# Tuning a nanobody against a DUF2249 protein

The target is a DUF2249 domain-containing protein from a Gammaproteobacteria bacterium.

Target sequence: MNKRHLDVRGLEAPEPLEKILGELDSLKTDQQLEVTHWREPLLLYPVLEKKGWQHSTEYDEKTRVYLIRIWKGSL

Starting nanobody, numbered sequentially along the chain: EVQLVESGGGLVQPGRSLTLSCAASGFTVSDWVMGWYRQAPGKQRELVAAISDDVIEYADSVKGRFTISRDNAKNSIYLQMNSLRPEDTALYYCAALDGLRNFRAYWGQGTQVTVSS

Backbone model:
Amino acid sequence: MNKRHLDVRGLEAPEPLEKILGELDSLKTDQQLEVTHWREPLLLYPVLEKKGWQHSTEYDEKTRVYLIRIWKGSL
Amino acid sequence: EVQLVESGGGLVQPGRSLTLSCAASGFTVSDWVMGWYRQAPGKQRELVAAISDDVIEYADSVKGRFTISRDNAKNSIYLQMNSLRPEDTALYYCAALDGLRNFRAYWGQGTQVTVSS
């Protein structure tokens, strides 16, 4: 699975969502987007679901970073 | 053409309430990420509240005092601001993020809220 990485830490709302959605526009079906964020992007999830994107989110307590993975269909 | 028109700002005393309105045209508010932002003089614009579908997010500084809501029939969002404080003084903007096509944020012209004795 090819992975594309996007770091949106330090960006003010709504820029993280703009960048994530823009990156997904060019994401191929065999690719996964990994997003690093300081906060969980709860507002993003309904948009992803409406567009048919799958997603999962992990939180690393040591680094205080959310890792959001986004992909199309089955892995 | 996407347009956002804010209204409801004004001069109020601390502890009072205001309701801001944002009328949208050119798109359906329930399909986009809608929000309220504010900018005080000399400060950066900051998120106040946002809504996406049924998910709502508030800035920590306004939790428990402000409530965002959406009226799909009027294609509008609102911000109920209770227990206003002088530090809430700012130009308040309605913003919309197109999550379906352009992935671009659109901004209104703003409505001034001033909280002063």

All structures and outcomes here are computational predictions, with nothing measured at the bench.

## 1. Phe103 to Glu

Mutating Phe103 to Glu in the binder's CDR3 loop makes the modelled interface deteriorate. The original ring rests against Leu21, Gly22, Asp25 and Lys51 of the target, while the variant cannot be placed reliably. Glutamate probably covers this patch poorly and brings a negative charge near Asp25. The starting design remains the incumbent, the best so far.

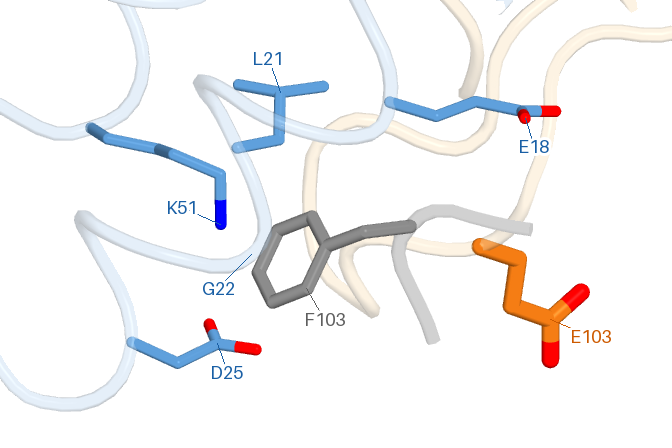
Phe103 to Glu, with the old side chain gray, the new one orange, and target residues Glu18, Leu21, Gly22, Asp25 and Lys51 blue. These views use one predicted model apiece and draw its polar contacts as dashes; the text counts only contacts that most of the models share.

## 2. Glu57 to Phe

With Glu57 to Phe in CDR2, the modelled interface deteriorates sharply. Glutamate lies against the target's Leu43, which might seem a good partner for a hydrophobic ring. Yet no dependable binding arrangement emerges, suggesting that phenylalanine is too bulky or rigid here.

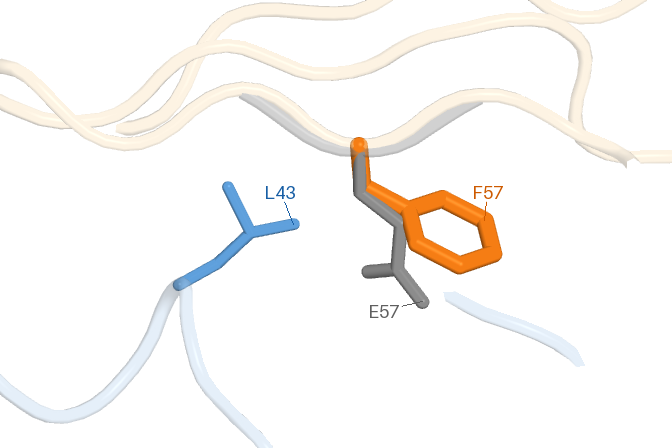
Glu57 to Phe beside target Leu43, with the variant overlaid on the incumbent's pose.

## 3. Gly99 to Tyr

Changing Gly99 to Tyr in CDR3 causes the modelled interface to deteriorate. Glycine only grazes the target's Leu21, Val47 and Lys51, and with tyrosine the binder's placement becomes uncertain. Whatever room glycine leaves may not accommodate a large ring.

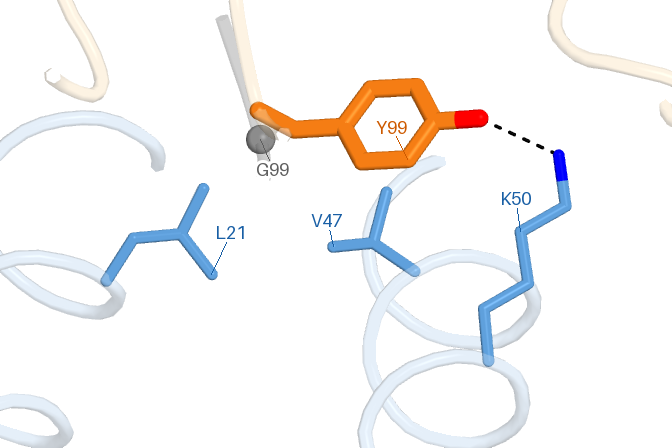
Gly99 to Tyr near target Leu21, Val47 and Lys50.

## 4. Ser52 to Trp

Ser52 to Trp, in CDR2, brings a large deterioration in the modelled interface. Serine sits against the target's Leu43 and hydrogen-bonds to its backbone. The variant yields no trustworthy complex, plausibly because tryptophan removes the hydroxyl and crowds a closely fitted spot.

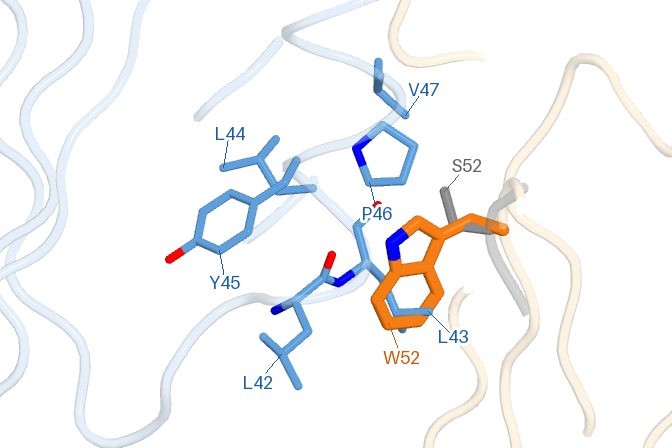
Ser52 to Trp, overlaid on the incumbent's pose, with target residues Leu42 through Val47.

## 5. Arg104 to Asp

After the CDR3 mutation Arg104 to Asp, the modelled interface deteriorates severely. Arginine makes only glancing contact with the target's Glu18, and the variant's position is unresolved, so direct contacts explain little. Reversing the charge near an acidic residue may introduce repulsion.

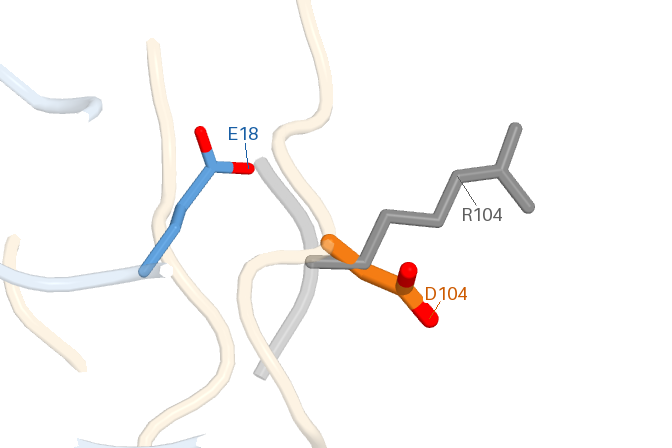
Arg104 to Asp near target Glu18, with the variant superimposed on the incumbent.

## 6. Leu97 to Phe

Leu97 to Phe, also in CDR3, makes the modelled interface deteriorate greatly. Leucine nestles against the target's Leu17 and Glu18, whereas the variant has no convincing fit. Both side chains are hydrophobic, so the likely problem is the ring's size and shape.

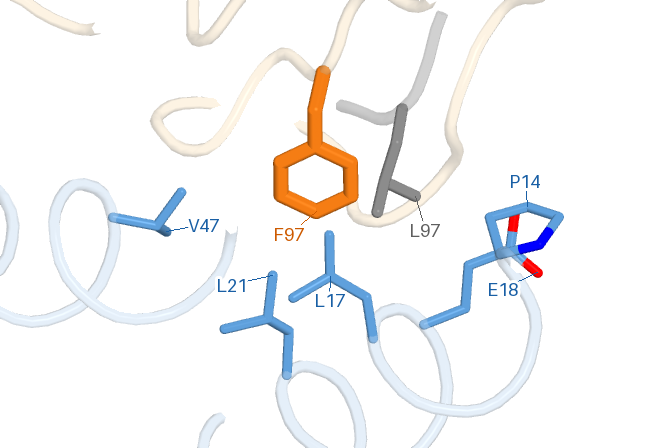
Leu97 to Phe among target Pro14, Leu17, Glu18, Leu21 and Val47.

## 7. Phe103 to Leu

With Phe103 to Leu in the binder, the modelled interface deteriorates steeply. The prediction is too uncertain to show what replaces the ring's contacts with target Leu21, Gly22, Asp25 and Lys51. Hydrophobicity alone seems insufficient: a flat ring may lie better over the helix surface that Gly22 leaves open.

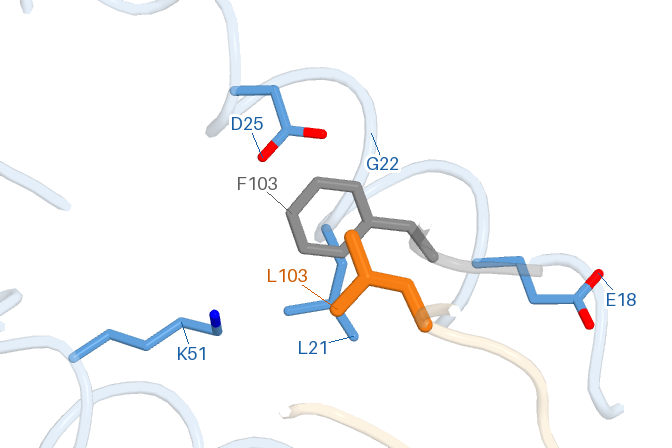
Phe103 to Leu facing target Glu18, Leu21, Gly22, Asp25 and Lys51.

## 8. Gly99 to Val

Mutating the binder's Gly99 to Val improves the modelled interface greatly. Where glycine hardly reached the target, valine packs against Leu21 and Val47, and its backbone hydrogen-bonds to Lys51. A compact, branched side chain appears to fill a hydrophobic gap.

Other contacts shift too. The binder's Asp53 gains a salt bridge to target Lys50, while binder Val33 loses touch with target Leu43. The target's Lys51 also gives up its packing with binder Phe103 and its hydrogen bond to the backbone of binder Leu100. This variant becomes the incumbent.

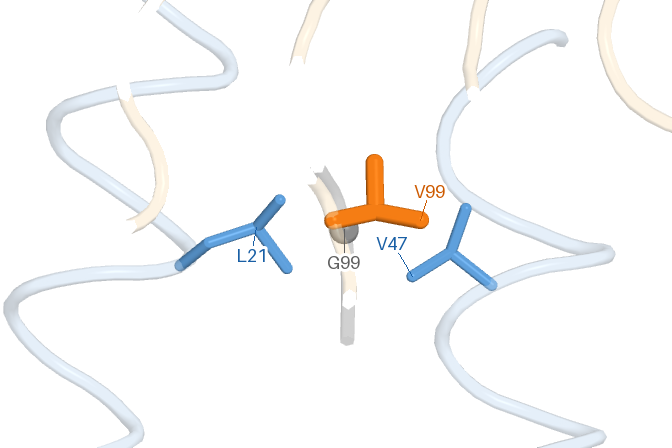
Gly99 to Val beside target Leu21 and Val47.

## 9. Asp53 to Phe

Adding Asp53 to Phe in CDR2 improves the modelled interface. Aspartate touched the target's Pro46 and paired with Lys50, whereas phenylalanine lies across Pro46, Val47 and Lys50. Broader nonpolar contact apparently outweighs losing both the salt bridge and the contact between binder Val55 and target Leu43. The mutation is carried forward alongside Val99.

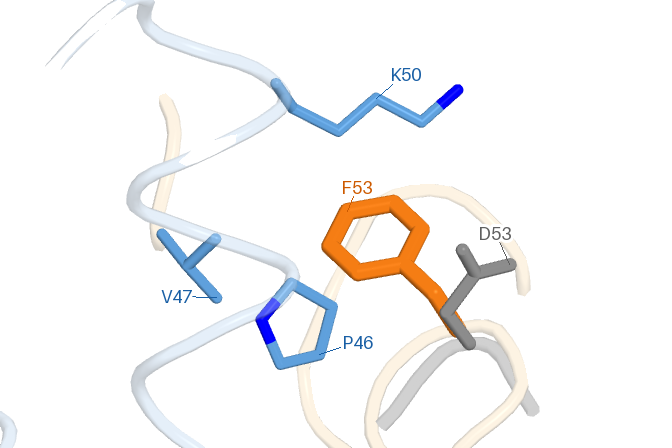
Asp53 to Phe with target Pro46, Val47 and Lys50.

## 10. Phe103 to Tyr

Phe103 to Tyr in the binder leaves the modelled interface about the same. Tyrosine keeps the contacts with target Leu21, Gly22 and Asp25 and adds a hydrogen bond to Asp25. The ring seems to be what matters, with the new bond perhaps merely replacing one to water. The incumbent keeps Phe103.

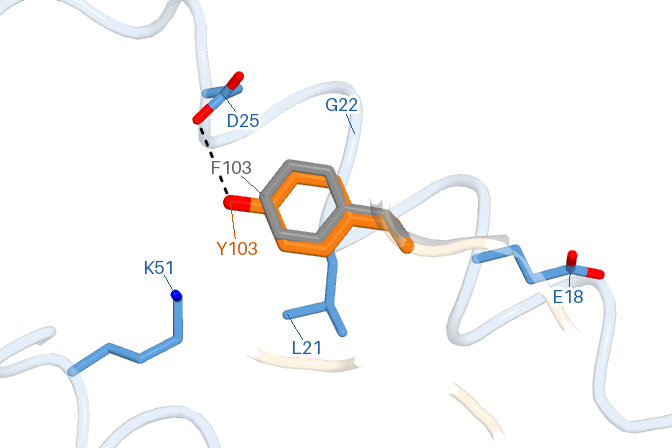
Phe103 to Tyr alongside target Glu18, Leu21, Gly22, Asp25 and Lys51.

## 11. Val99 to Trp

When the binder takes Val99 to Trp, the modelled interface deteriorates. Tryptophan touches the target's Val47, Lys50 and Lys51, but loses valine's contact with Leu21 and the backbone hydrogen bond to Lys51. As with tyrosine earlier, the ring is probably too large for the gap.

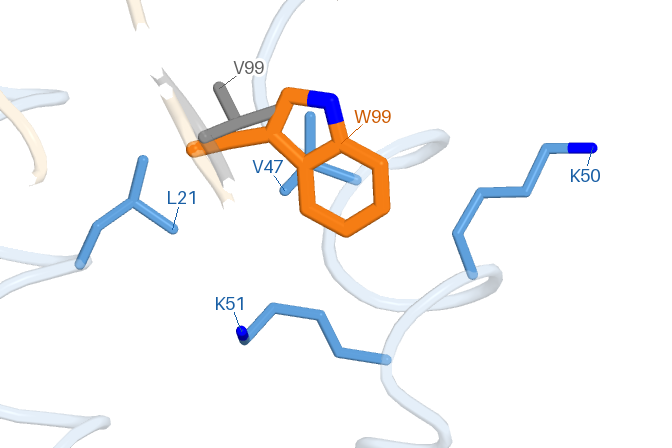
Val99 to Trp among target Leu21, Val47, Lys50 and Lys51.

## 12. Ala50 to Met

Ala50 to Met in CDR2 makes the modelled interface deteriorate. Either residue contacts the target's Leu43. Elsewhere, binder Tyr37 gains a hydrogen bond to the backbone of target Ala13, and binder Val55 regains target Leu43. These gains do not explain the decline, though the longer side chain may be cramped.

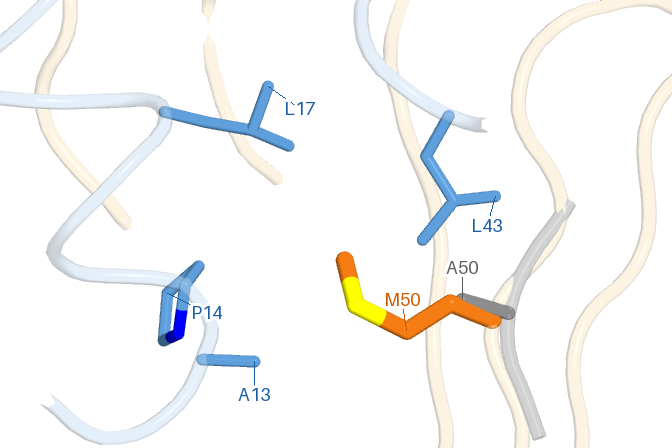
Ala50 to Met near target Ala13, Pro14, Leu17 and Leu43.

## 13. Ala105 to Thr

With Ala105 to Thr in CDR3, the modelled interface improves. Threonine preserves alanine's backbone hydrogen bond to the target's Glu18, adds a side-chain hydrogen bond to that residue, and rests against target Pro14. Its hydroxyl and methyl groups seem well matched to a carboxylate beside a nonpolar ring. Thr105 joins Val99 and Phe53 in the incumbent.

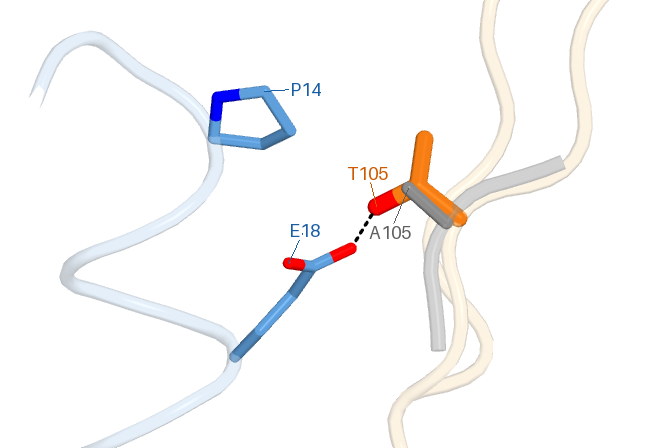
Ala105 to Thr with target Pro14 and Glu18.

## 14. Glu57 to Val

Changing the binder's Glu57 to Val leaves the modelled interface essentially unchanged. Valine maintains the contact with target Leu43 and also reaches Leu42. The negative charge therefore looks dispensable, which supports bulk as the trouble with phenylalanine here. Glu57 stays.

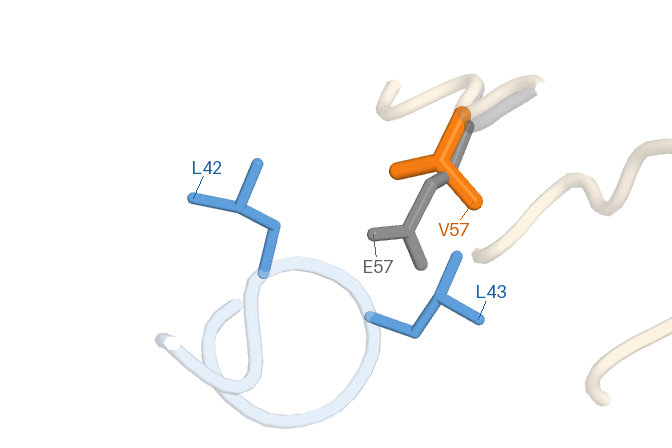
Glu57 to Val beside target Leu42 and Leu43.

## 15. Ala50 to Ile

Ala50 to Ile in the binder leads to a deterioration of the modelled interface. Like alanine, isoleucine touches target Leu43. Binder Val55 recovers its contact with that leucine, but the binder's framework residue Leu47 loses target Ala13. Together with methionine, this suggests that position 50 has little room to spare.

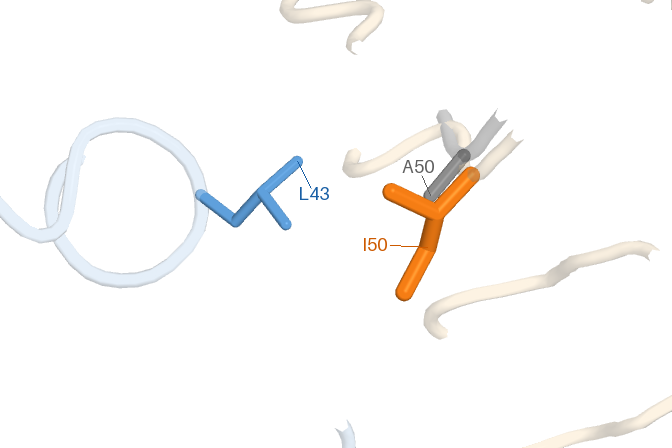
Ala50 to Ile next to target Leu43.

## 16. Val99 to Glu

With Val99 to Glu in the binder, the modelled interface deteriorates sharply. Glutamate retains the contact with target Val47 and the backbone hydrogen bond to Lys51, but loses Leu21, while binder Val55 regains target Leu43. No salt bridge to the nearby lysines appears, so the likely cost is an uncompensated charge in a hydrophobic spot. The incumbent stands.

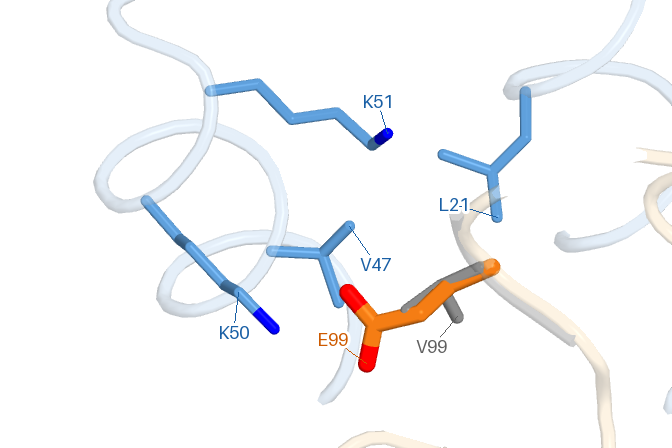
Val99 to Glu among target Leu21, Val47, Lys50 and Lys51.

## What this target wants from a binder

The best design overall combines Asp53 to Phe, Gly99 to Val and Ala105 to Thr. Its modelled interface is confidently predicted and greatly improved over the start.

Final sequence: EVQLVESGGGLVQPGRSLTLSCAASGFTVSDWVMGWYRQAPGKQRELVAAISFDVIEYADSVKGRFTISRDNAKNSIYLQMNSLRPEDTALYYCAALDVLRNFRTYWGQGTQVTVSS

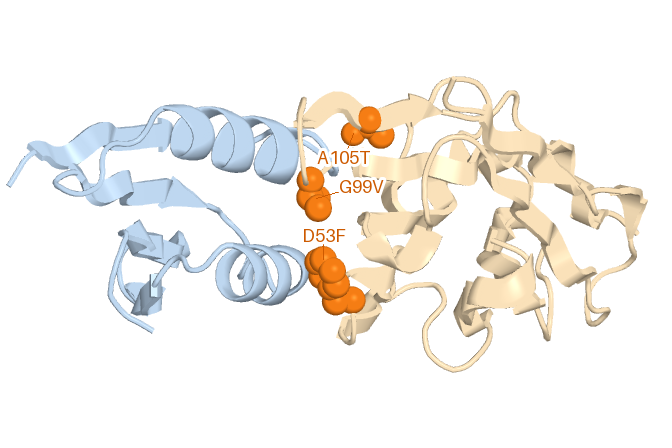
The final complex, with the target pale blue, the binder pale orange, and side chains that differ from the start as orange spheres.

In CDR3, the predictions favor a compact hydrophobic residue at 99, with valine fitting against target Leu21 and Val47. They also favor an aromatic ring at 103 over target Leu21, Gly22 and Asp25, leucine at 97 against target Leu17, and threonine at 105 to engage target Pro14 and Glu18. The binder's framework residues Tyr37, Leu47 and Trp107 cover the target's Ala13 and Pro14 loop, though no variant tests them.

In CDR2, the predictions favor small residues beside target Leu43: alanine at 50 and a hydrogen-bonding serine at 52. Position 53 benefits from phenylalanine spanning target Pro46, Val47 and Lys50, while 57 accepts glutamate or valine.

The predictions argue against large rings at binder positions 52, 57, 97 and 99, added bulk at 50, loss of the ring at 103, and acidic side chains at 99, 103 and 104. Extra hydrophobic surface appears to help only where its shape fits the target.